Student: The target is thymidine kinase from Clostridium: MVKSNSNLDFGKTKKVIDLANELLKSSKGDIIYISNSLEPKEYLKDAIKFLDLSEIEIINSSILKAIIEQLVIENKAVEIILIDNISNIIGEDEISDFLKEVDVLSSKNSVKILFGLDRENKDYVDSLDIEKID
The starting binder is: MSEKEEKKRKNAAFAVALAIAFRYVDDLIEEEAEESGLSEDEILQKKFELAFRIVRKFYEKYGDVFDDPEEVYELMKEKAEELARQ

The two are predicted to dock like this:
């Protein structure tokens, strides 16, 4: 089944891909797209930097935060980081803590950090105190 | 020590380990990246894969109970090159 199964299913990943390509039109710095599969890469415009986490075995919220910290250290020109389907990268119970910590990183480094969330988690998503993207 | 304080220390220790691993990875790859013709994406990807391999080996050999960033810093500084060659 291909419908918008969160696991994202073409619908949600497609939205994150489309957003990344759209943001590229107006960005002044680099856009980095983080995914735990290679499939999105062929649909992204070439100027978008891509990081595939599929070879990294276990990622929890602490590890994903450290990855973002290192991305900012390694690329001072980064403006936007998109994370495709975060529920497939870290556990659902870790997302709230992760978002709070990343909000600090985002503010400190002037980097916008955007997430694809599984729509099956609507009640959970609505409980988060974050800026949400249609 | 509380659960929150312990988690905070472990997170800091892991971040230190990753940062030290990246310093070694930067040195290793910088010299060869231009000669290899890799794109910026491929370089970034290779850096992360190698750095994580180093950190994983570190915790496999020296335990996942490290919660002291200073101990991790000192031991990673000593061992990172060896771990990178594995």
């Amino acid at each position: 089944m291909v419908k918008s199964n969160s696991n994202l299913d073409f619908g949600k990943t497609k939205k994150v891909i489309d957003l990344a390509n759209e943001l590229l039109k107006s960005s002044k710095g680099d856009i980095i797209y983080i995914s735990n599969s290679l499939e999105p890469k062929e649909y992204l415009k070439d100027a978008i930097k891509f990081l595939d986490l599929s070879e990294i075995e276990i990622i929890n919220s602490s590890i994903l935060k450290a990855i973002i910290e290192q991305l900012v250290i390694e690329n001072k020109a980064v403006e936007i980081i998109l994370i495709d389907n975060i529920s497939n990268i870290i556990g659902e119970d870790e997302i709230s803590d992760f978002l709070k910590e990343v909000d600090v990183l985002s503010s400190k480094n002037s980097v916008k950090i955007l997430f694809g969330l599984d729509r099956e988690n609507k009640d959970y998503v609505d409980s988060l105190d974050i800026e949400k993207i249609d | 020590m509380s659960e929150k304080e312990e988690k905070k220390r472990k997170n800091a220790a892991f971040a230190v380990a990753l940062a030290i691993a990246f310093r070694y990875v930067d040195d290793l790859i910088e010299e060869e990246a231009e000669e290899s013709g890799l794109s910026e994406d491929e370089i970034l990807q290779k850096k992360f894969e190698l750095a994580f391999r180093i950190v994983r080996k570190f915790y496999e050999k020296y335990g996942d109970v490290f919660d002291d960033p200073e101990e991790v810093y000192e031991l990673m500084k000593e061992k990172a090159e060896e771990l990178a060659r594995q």

Tutor: All structures and binding outcomes here are computed predictions, not measurements.

Student: Imagine the starting binder with p.Lys7Glu and p.Phe48His. How does its affinity compare?

Tutor: Predicted affinity is far lower, and no reliable pose emerges. Binder Lys7 has no steady contact to lose, but Phe48, in helix 2, rests against target Leu51, Ile67, Gln70 and Leu71. Smaller, polar histidine probably suits that largely greasy patch poorly.

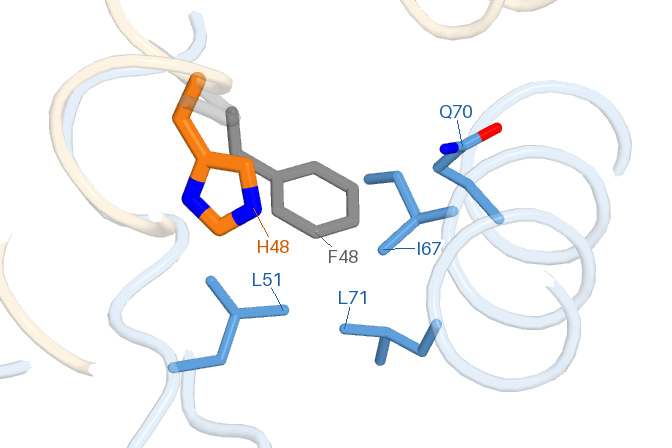
The p.Phe48His change, with the old side chain gray, the new one orange, and target Leu51, Ile67, Gln70 and Leu71 blue. Here and below, any dashes link polar atoms that lie close in one sampled model; the text follows the consensus of the predictions, so the two can differ.

Student: Which way does affinity move with p.Lys7Arg, p.Leu18Phe, p.Asp41Lys and p.Gln45Tyr?

Tutor: Sharply downward, by prediction, with no dependable pose. Binder Asp41 forms a salt bridge with target Lys41, so reversing its charge may cause repulsion. Bulky rings could also crowd the places where binder Leu18 meets target Ala66 and Gln70, and binder Gln45 meets target Asp52.

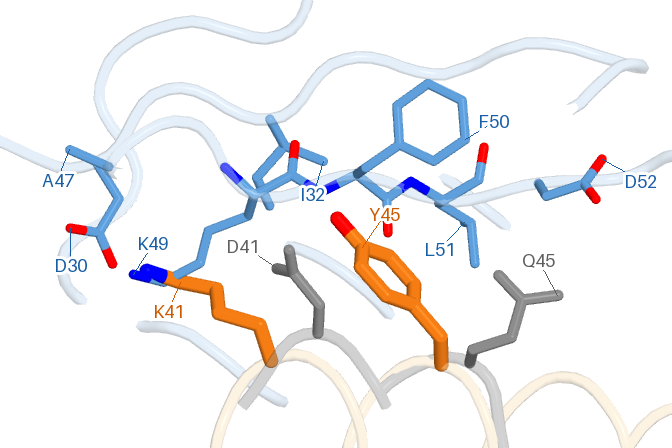
The p.Asp41Lys and p.Gln45Tyr changes, laid onto the earlier pose beside target Lys49, Phe50 and Asp52.

Student: Is it true that p.Gln45Arg with p.Phe48Trp impairs recognition?

Tutor: True, predicted recognition suffers greatly. Tryptophan keeps phenylalanine's partners, but arginine loses the hydrogen bond to target Asp52's backbone. The pose shifts, perhaps to fit the larger side chains, and binder Glu40 and Asp41 lose their salt bridges.

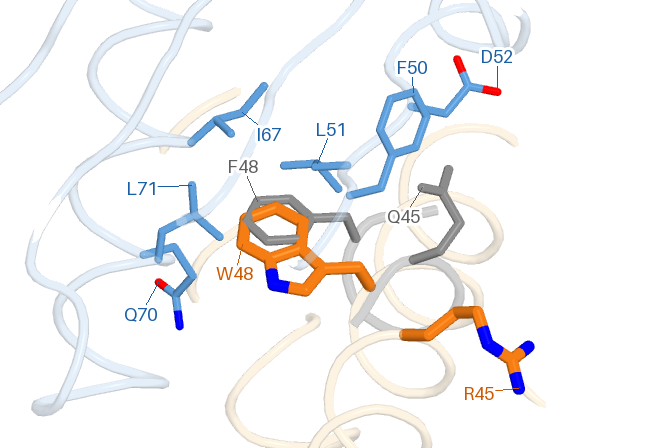
The p.Phe48Trp and p.Gln45Arg changes near target Leu51, Asp52 and Ile67.

Student: Is the variant with p.Phe14Tyr, p.Phe22Lys and p.Phe48Ile a downgrade?

Tutor: Yes, a large predicted downgrade, with no trustworthy placement. In helix 1, binder Phe14 covers target Ile63, and binder Phe22 lies against target Gln70 and Glu74. Altering both along with Phe48 probably disrupts packing on both helices.

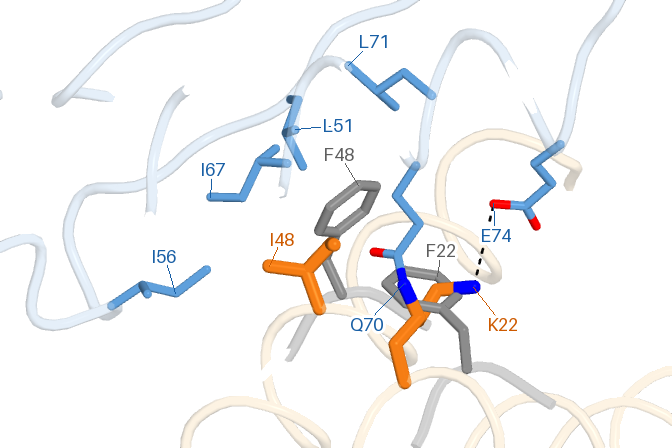
The p.Phe48Ile and p.Phe22Lys changes beside target Leu51, Gln70 and Glu74.

Student: I need something at least as good as the running best. Do p.Asn11Asp, p.Ile43Val, p.Gln45Asn and p.Glu49Val clear that bar?

Tutor: Yes, they surpass it in predicted binding, and all carry forward. The shorter Asn45 keeps the bond to target Asp52's backbone, adds one to Phe50's and touches Leu51. Binder Val49 still meets target Glu55, possibly with less charge repulsion. Binder Asp11 retains the bond to target Ser62, while position 43 stays out of contact. No single change can take the credit.

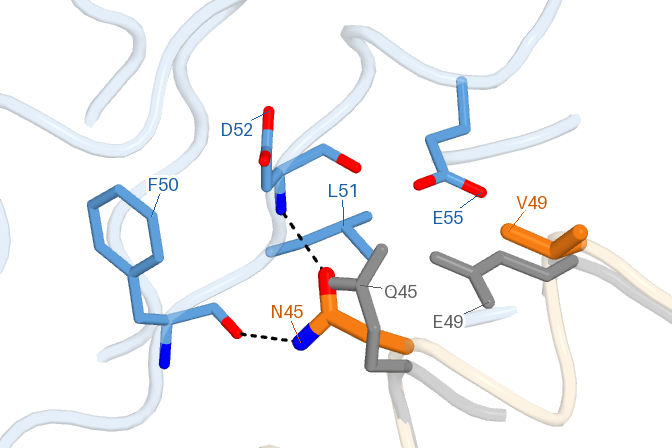
The p.Gln45Asn and p.Glu49Val changes with target Phe50, Leu51, Asp52 and Glu55.

Student: Is binding better, worse or the same with p.Asp26Glu, p.Asp41Asn, p.Lys47Ala and p.Phe48His?

Tutor: Far worse, as modelled. His48 reaches only target Leu51, and binder Leu44 loses target Leu71. Asn41 gives up the salt bridge to target Lys41, Ala47 loses a faint contact with target Glu74, and Glu26 remains near that like charge. Thinner hydrophobic packing is a plausible cause.

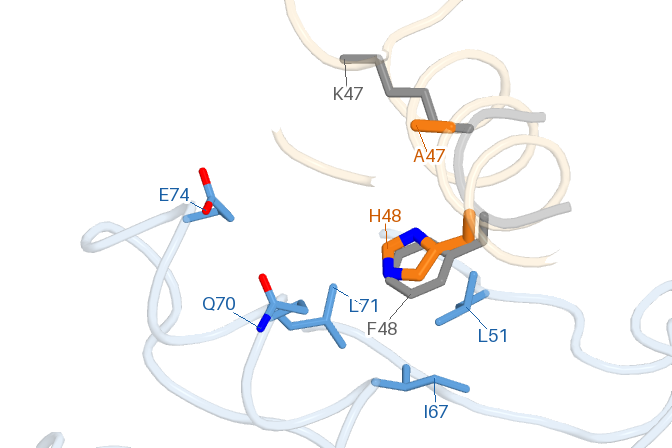
The p.Phe48His and p.Lys47Ala changes near target Leu51, Leu71 and Glu74.

Student: Picture the running best with just p.Phe48Leu and p.Val49Met. How does affinity compare?

Tutor: Computed affinity is much lower. Leu48 holds target Leu51 and Ile67 but misses Gln70 and Leu71. Met49 adds target Ile56, yet binder Phe14 and Phe52 lose some packing. Being hydrophobic seems insufficient at position 48.

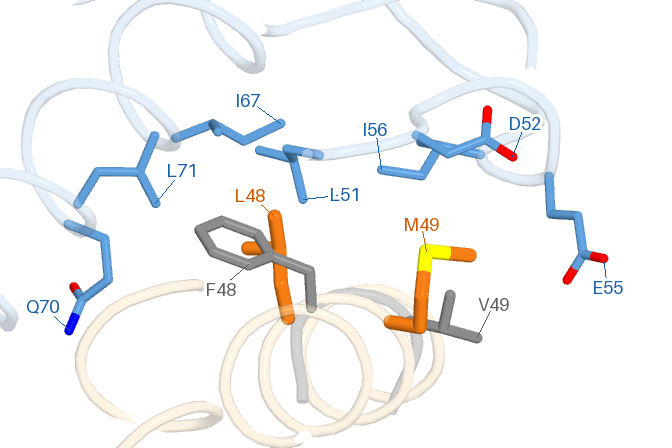
The p.Phe48Leu and p.Val49Met changes among target Leu51, Glu55, Ile56 and Ile67.

Student: Where do p.Ser36Lys and p.Asp41Asn send affinity?

Tutor: Upward, in the prediction, and both join the running best. Position 36 has no steady contact before or after. Asn41 keeps the bond to target Phe50's backbone without the salt bridge, and binder Leu44 moves from target Leu71 to Leu51. The bridge looks dispensable, though these contacts don't clearly explain the gain.

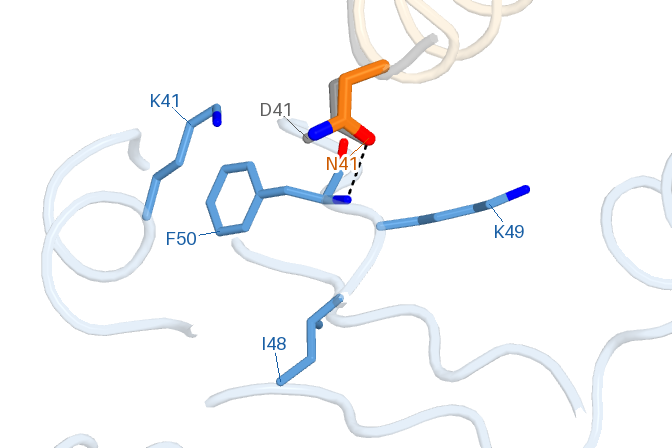
The p.Asp41Asn change beside target Lys41, Lys49 and Phe50.

Student: Suppose I say that p.Lys7Glu, p.Phe14Leu, p.Asp26Glu and p.Phe48Ile impair recognition. True?

Tutor: True, the predicted impairment is severe. Ile48 retains only target Leu51, suggesting that a short, branched chain cannot replace the ring. Glu7 loses the hydrogen bond that Lys7 now makes to target Ser62, Leu14 trades target Ala66 for Ser62, and Glu26 has no lasting contact.

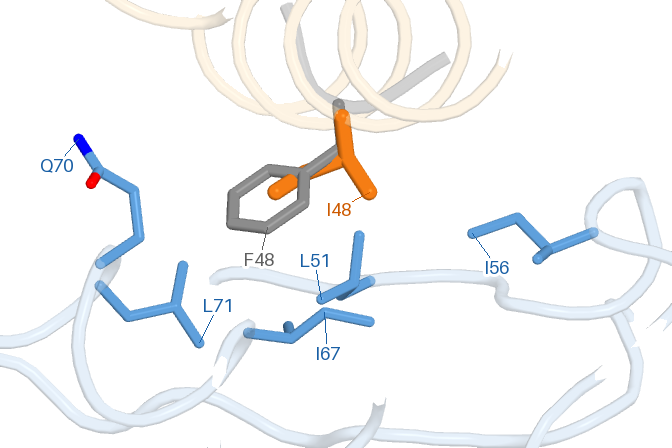
The p.Phe48Ile change with target Leu51, Ile67, Gln70 and Leu71.

Student: Should p.Ala19Leu, p.Asp26Ser and p.Leu44Gly count as a downgrade?

Tutor: Yes, a steep one in predicted binding. Leu19 gains target Ile73 and Ser26 removes a like charge near target Glu74, but Gly44 only grazes target Leu51. Glycine removes leucine's packing and may also loosen helix 2.

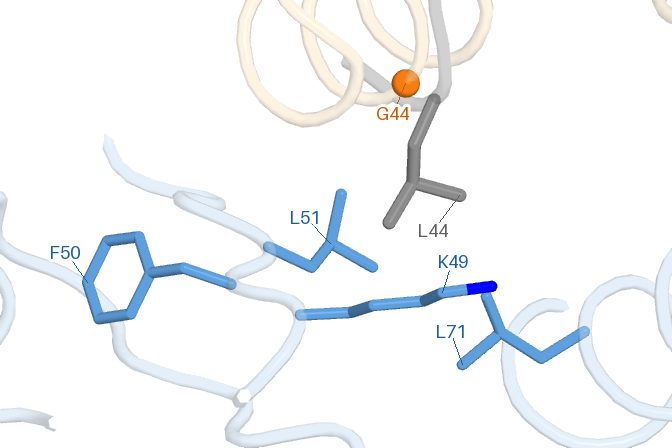
The p.Leu44Gly change near target Leu51 and Leu71.

Student: Does p.Phe52Leu with p.Ile54Asn at least match the running best?

Tutor: No, it is predicted to fall far short, and its pose is uncertain. Binder Phe52 nestles against target Ile56, Ile63 and Ile67, which leucine may cover less fully. Binder Ile54 has no steady target contact, so a polar replacement might instead disturb the binder's fold. This trial cannot separate those possibilities.

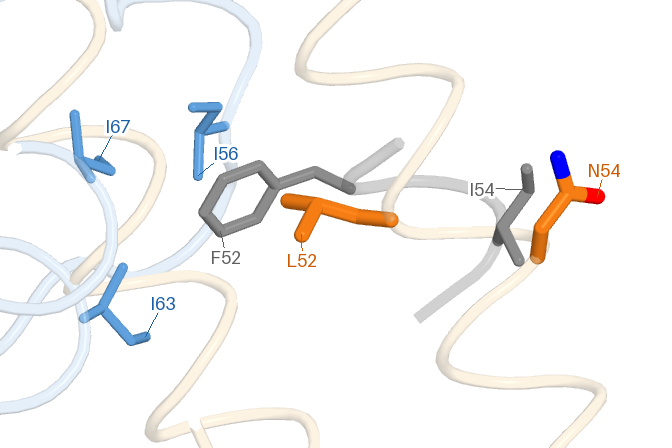
The p.Phe52Leu and p.Ile54Asn changes, laid onto the earlier pose with target Ile56, Ile63 and Ile67.

Student: Are p.Asp26Ser, p.Leu28Met and p.Glu71Lys better, worse or the same?

Tutor: About the same by prediction, so they aren't kept. Ser26 merely brushes target Glu74, and removing the like charge brings no evident benefit. Binder positions 28 and 71 stay out of contact.

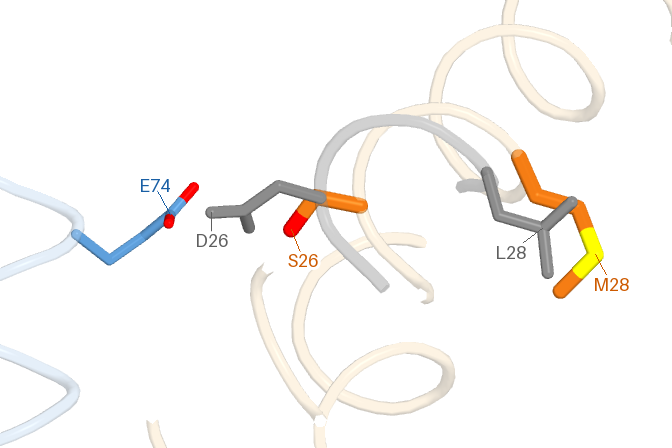
The p.Asp26Ser and p.Leu28Met changes, shown with target Glu74.

Student: Imagine adding only p.Ala15Phe, p.Glu40Gln and p.Arg56Glu. How does affinity compare?

Tutor: Expected affinity is comparable, and the running best stands. Phe15 leans on target Glu69 and Ile73, where alanine makes little contact. However, Gln40 reduces the salt bridge with target Lys49 to a hydrogen bond, and Glu56 loses the bridge to target Glu57. Gains and losses may cancel.

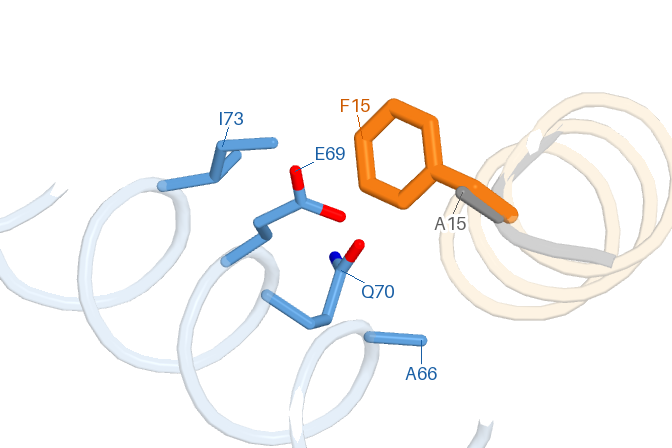
The p.Ala15Phe change beside target Ala66, Glu69 and Ile73.

Student: Which direction does affinity take with p.Lys7Asn, p.Ala15Phe, p.Phe22His and p.Phe48Ile?

Tutor: Far downward, as computed, without a convincing pose. Phe15 is tolerated in the previous trial, so suspicion falls more on replacing binder Phe22 and Phe48, which both meet target Gln70, or Lys7, which bonds to target Ser62.

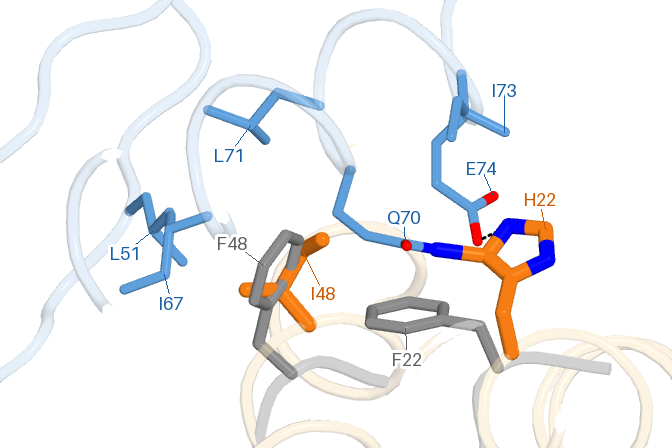
The p.Phe48Ile and p.Phe22His changes near target Ile67, Gln70 and Glu74.

Student: True or not: p.Lys7Asn, p.Asp11Glu, p.Phe14Val and p.Lys47Asn impair recognition?

Tutor: True, modelled recognition is much poorer, and the binder cannot be placed reliably. In the running best, Lys7 and Asp11 bond to target Ser62, Phe14 covers target Ile63 and Ala66, and Lys47 pairs with target Glu74. Disturbing them together may remove too much support.

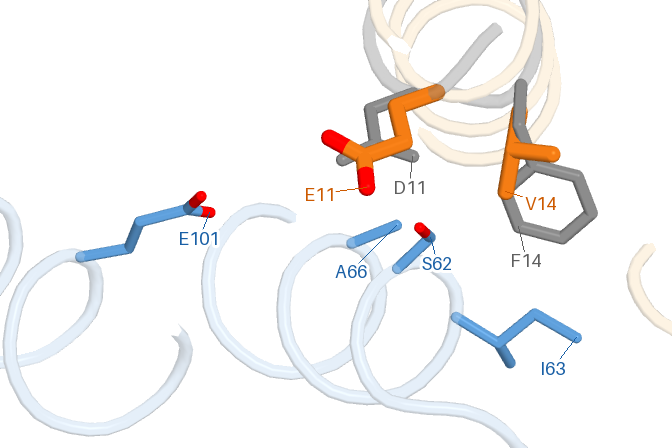
The p.Asp11Glu and p.Phe14Val changes, laid onto the earlier pose by target Ser62, Ile63 and Ala66.

Student: Do p.Lys7Thr, p.Asp11Glu and p.Phe52Trp amount to a downgrade?

Tutor: Yes, a predicted downgrade. Glu11 keeps aspartate's contacts, but Thr7 loses target Ser62. Trp52 touches target Ile56 and Ile63 while losing Ile67, so the bigger ring may fit less well.

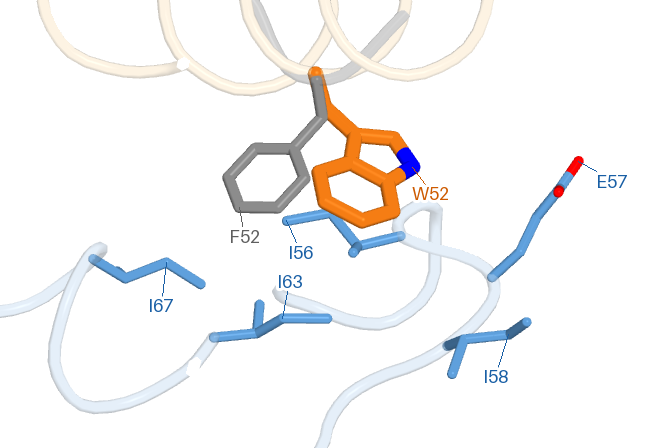
The p.Phe52Trp change among target Ile56, Ile63 and Ile67.

Student: Do p.Lys8Glu, p.Phe52Leu and p.Arg56Phe clear the bar set by the running best?

Tutor: Yes, they surpass it in predicted binding and are kept. Phe56 exchanges the salt bridge to target Glu57 for packing against target Ile56, Ile58, Ile59 and Ile63, while Leu52 holds target Ile56 and Ile67. Together they probably cover this greasy patch better. Position 8 makes no steady contact. Elsewhere, binder Asp11 gains a salt bridge to target Lys65, though binder Lys7 loses its bond to target Ser62. Leucine's success here suggests that the earlier setback reflects p.Ile54Asn, or the absence of Phe56.

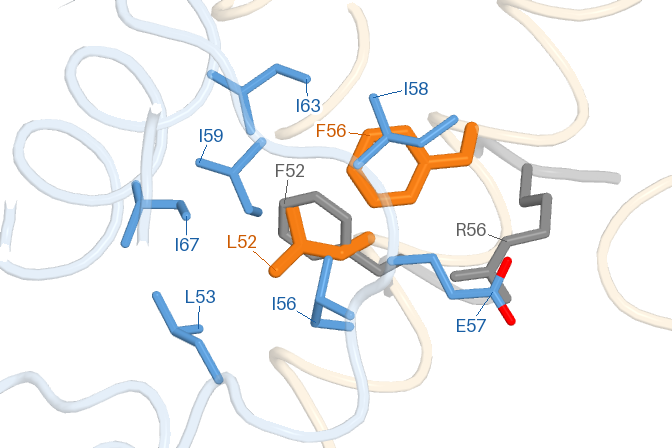
The p.Phe52Leu and p.Arg56Phe changes with target Ile56, Ile58, Ile59, Ile63 and Ile67.

Student: Which design comes out best overall?

Tutor: That last one, predicted to bind far better than the start. It carries p.Lys8Glu, p.Asn11Asp, p.Ser36Lys, p.Asp41Asn, p.Ile43Val, p.Gln45Asn, p.Glu49Val, p.Phe52Leu and p.Arg56Phe: MSEKEEKERKDAAFAVALAIAFRYVDDLIEEEAEEKGLSENEVLNKKFVLALRIVFKFYEKYGDVFDDPEEVYELMKEKAEELARQ

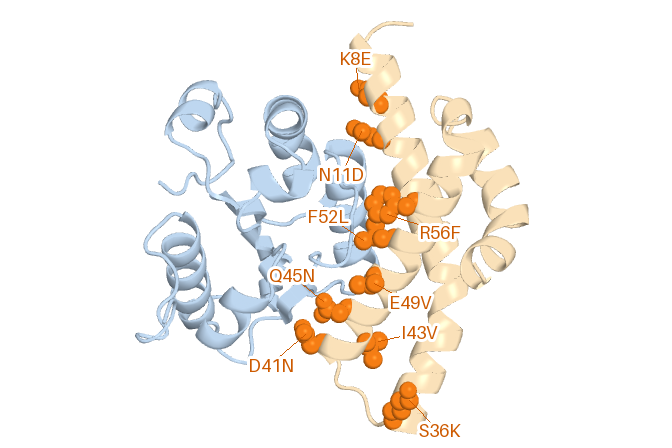
The final complex, with the target pale blue, the binder pale orange and side chains that differ from the start as orange spheres.

Student: What does this target want from a binder?

Tutor: The predictions favor a hydrophobic center on helix 2: Phe48 against target Leu51, Ile67, Gln70 and Leu71, and binder Leu52 and Phe56 over the target's isoleucine patch. Alongside, they favor short, neutral amides, Asn41 and Asn45, bonding to the target's strand backbone. Helix 1 supplies nonpolar packing through Phe14, Leu18 and Phe22. Charged partners complete the interface, with binder Lys7, Asp11, Glu40 and Arg53 meeting target Glu101, Lys65, Lys49 and Glu55, respectively.

The predictions argue most consistently against replacing Phe48, since every variant with histidine, isoleucine, leucine or tryptophan there fares far worse. They also suggest avoiding lysine at binder position 41, glycine at 44, asparagine at 54 and replacements for Phe14 or Phe22. Because every trial combines changes, each of these preferences remains an inference.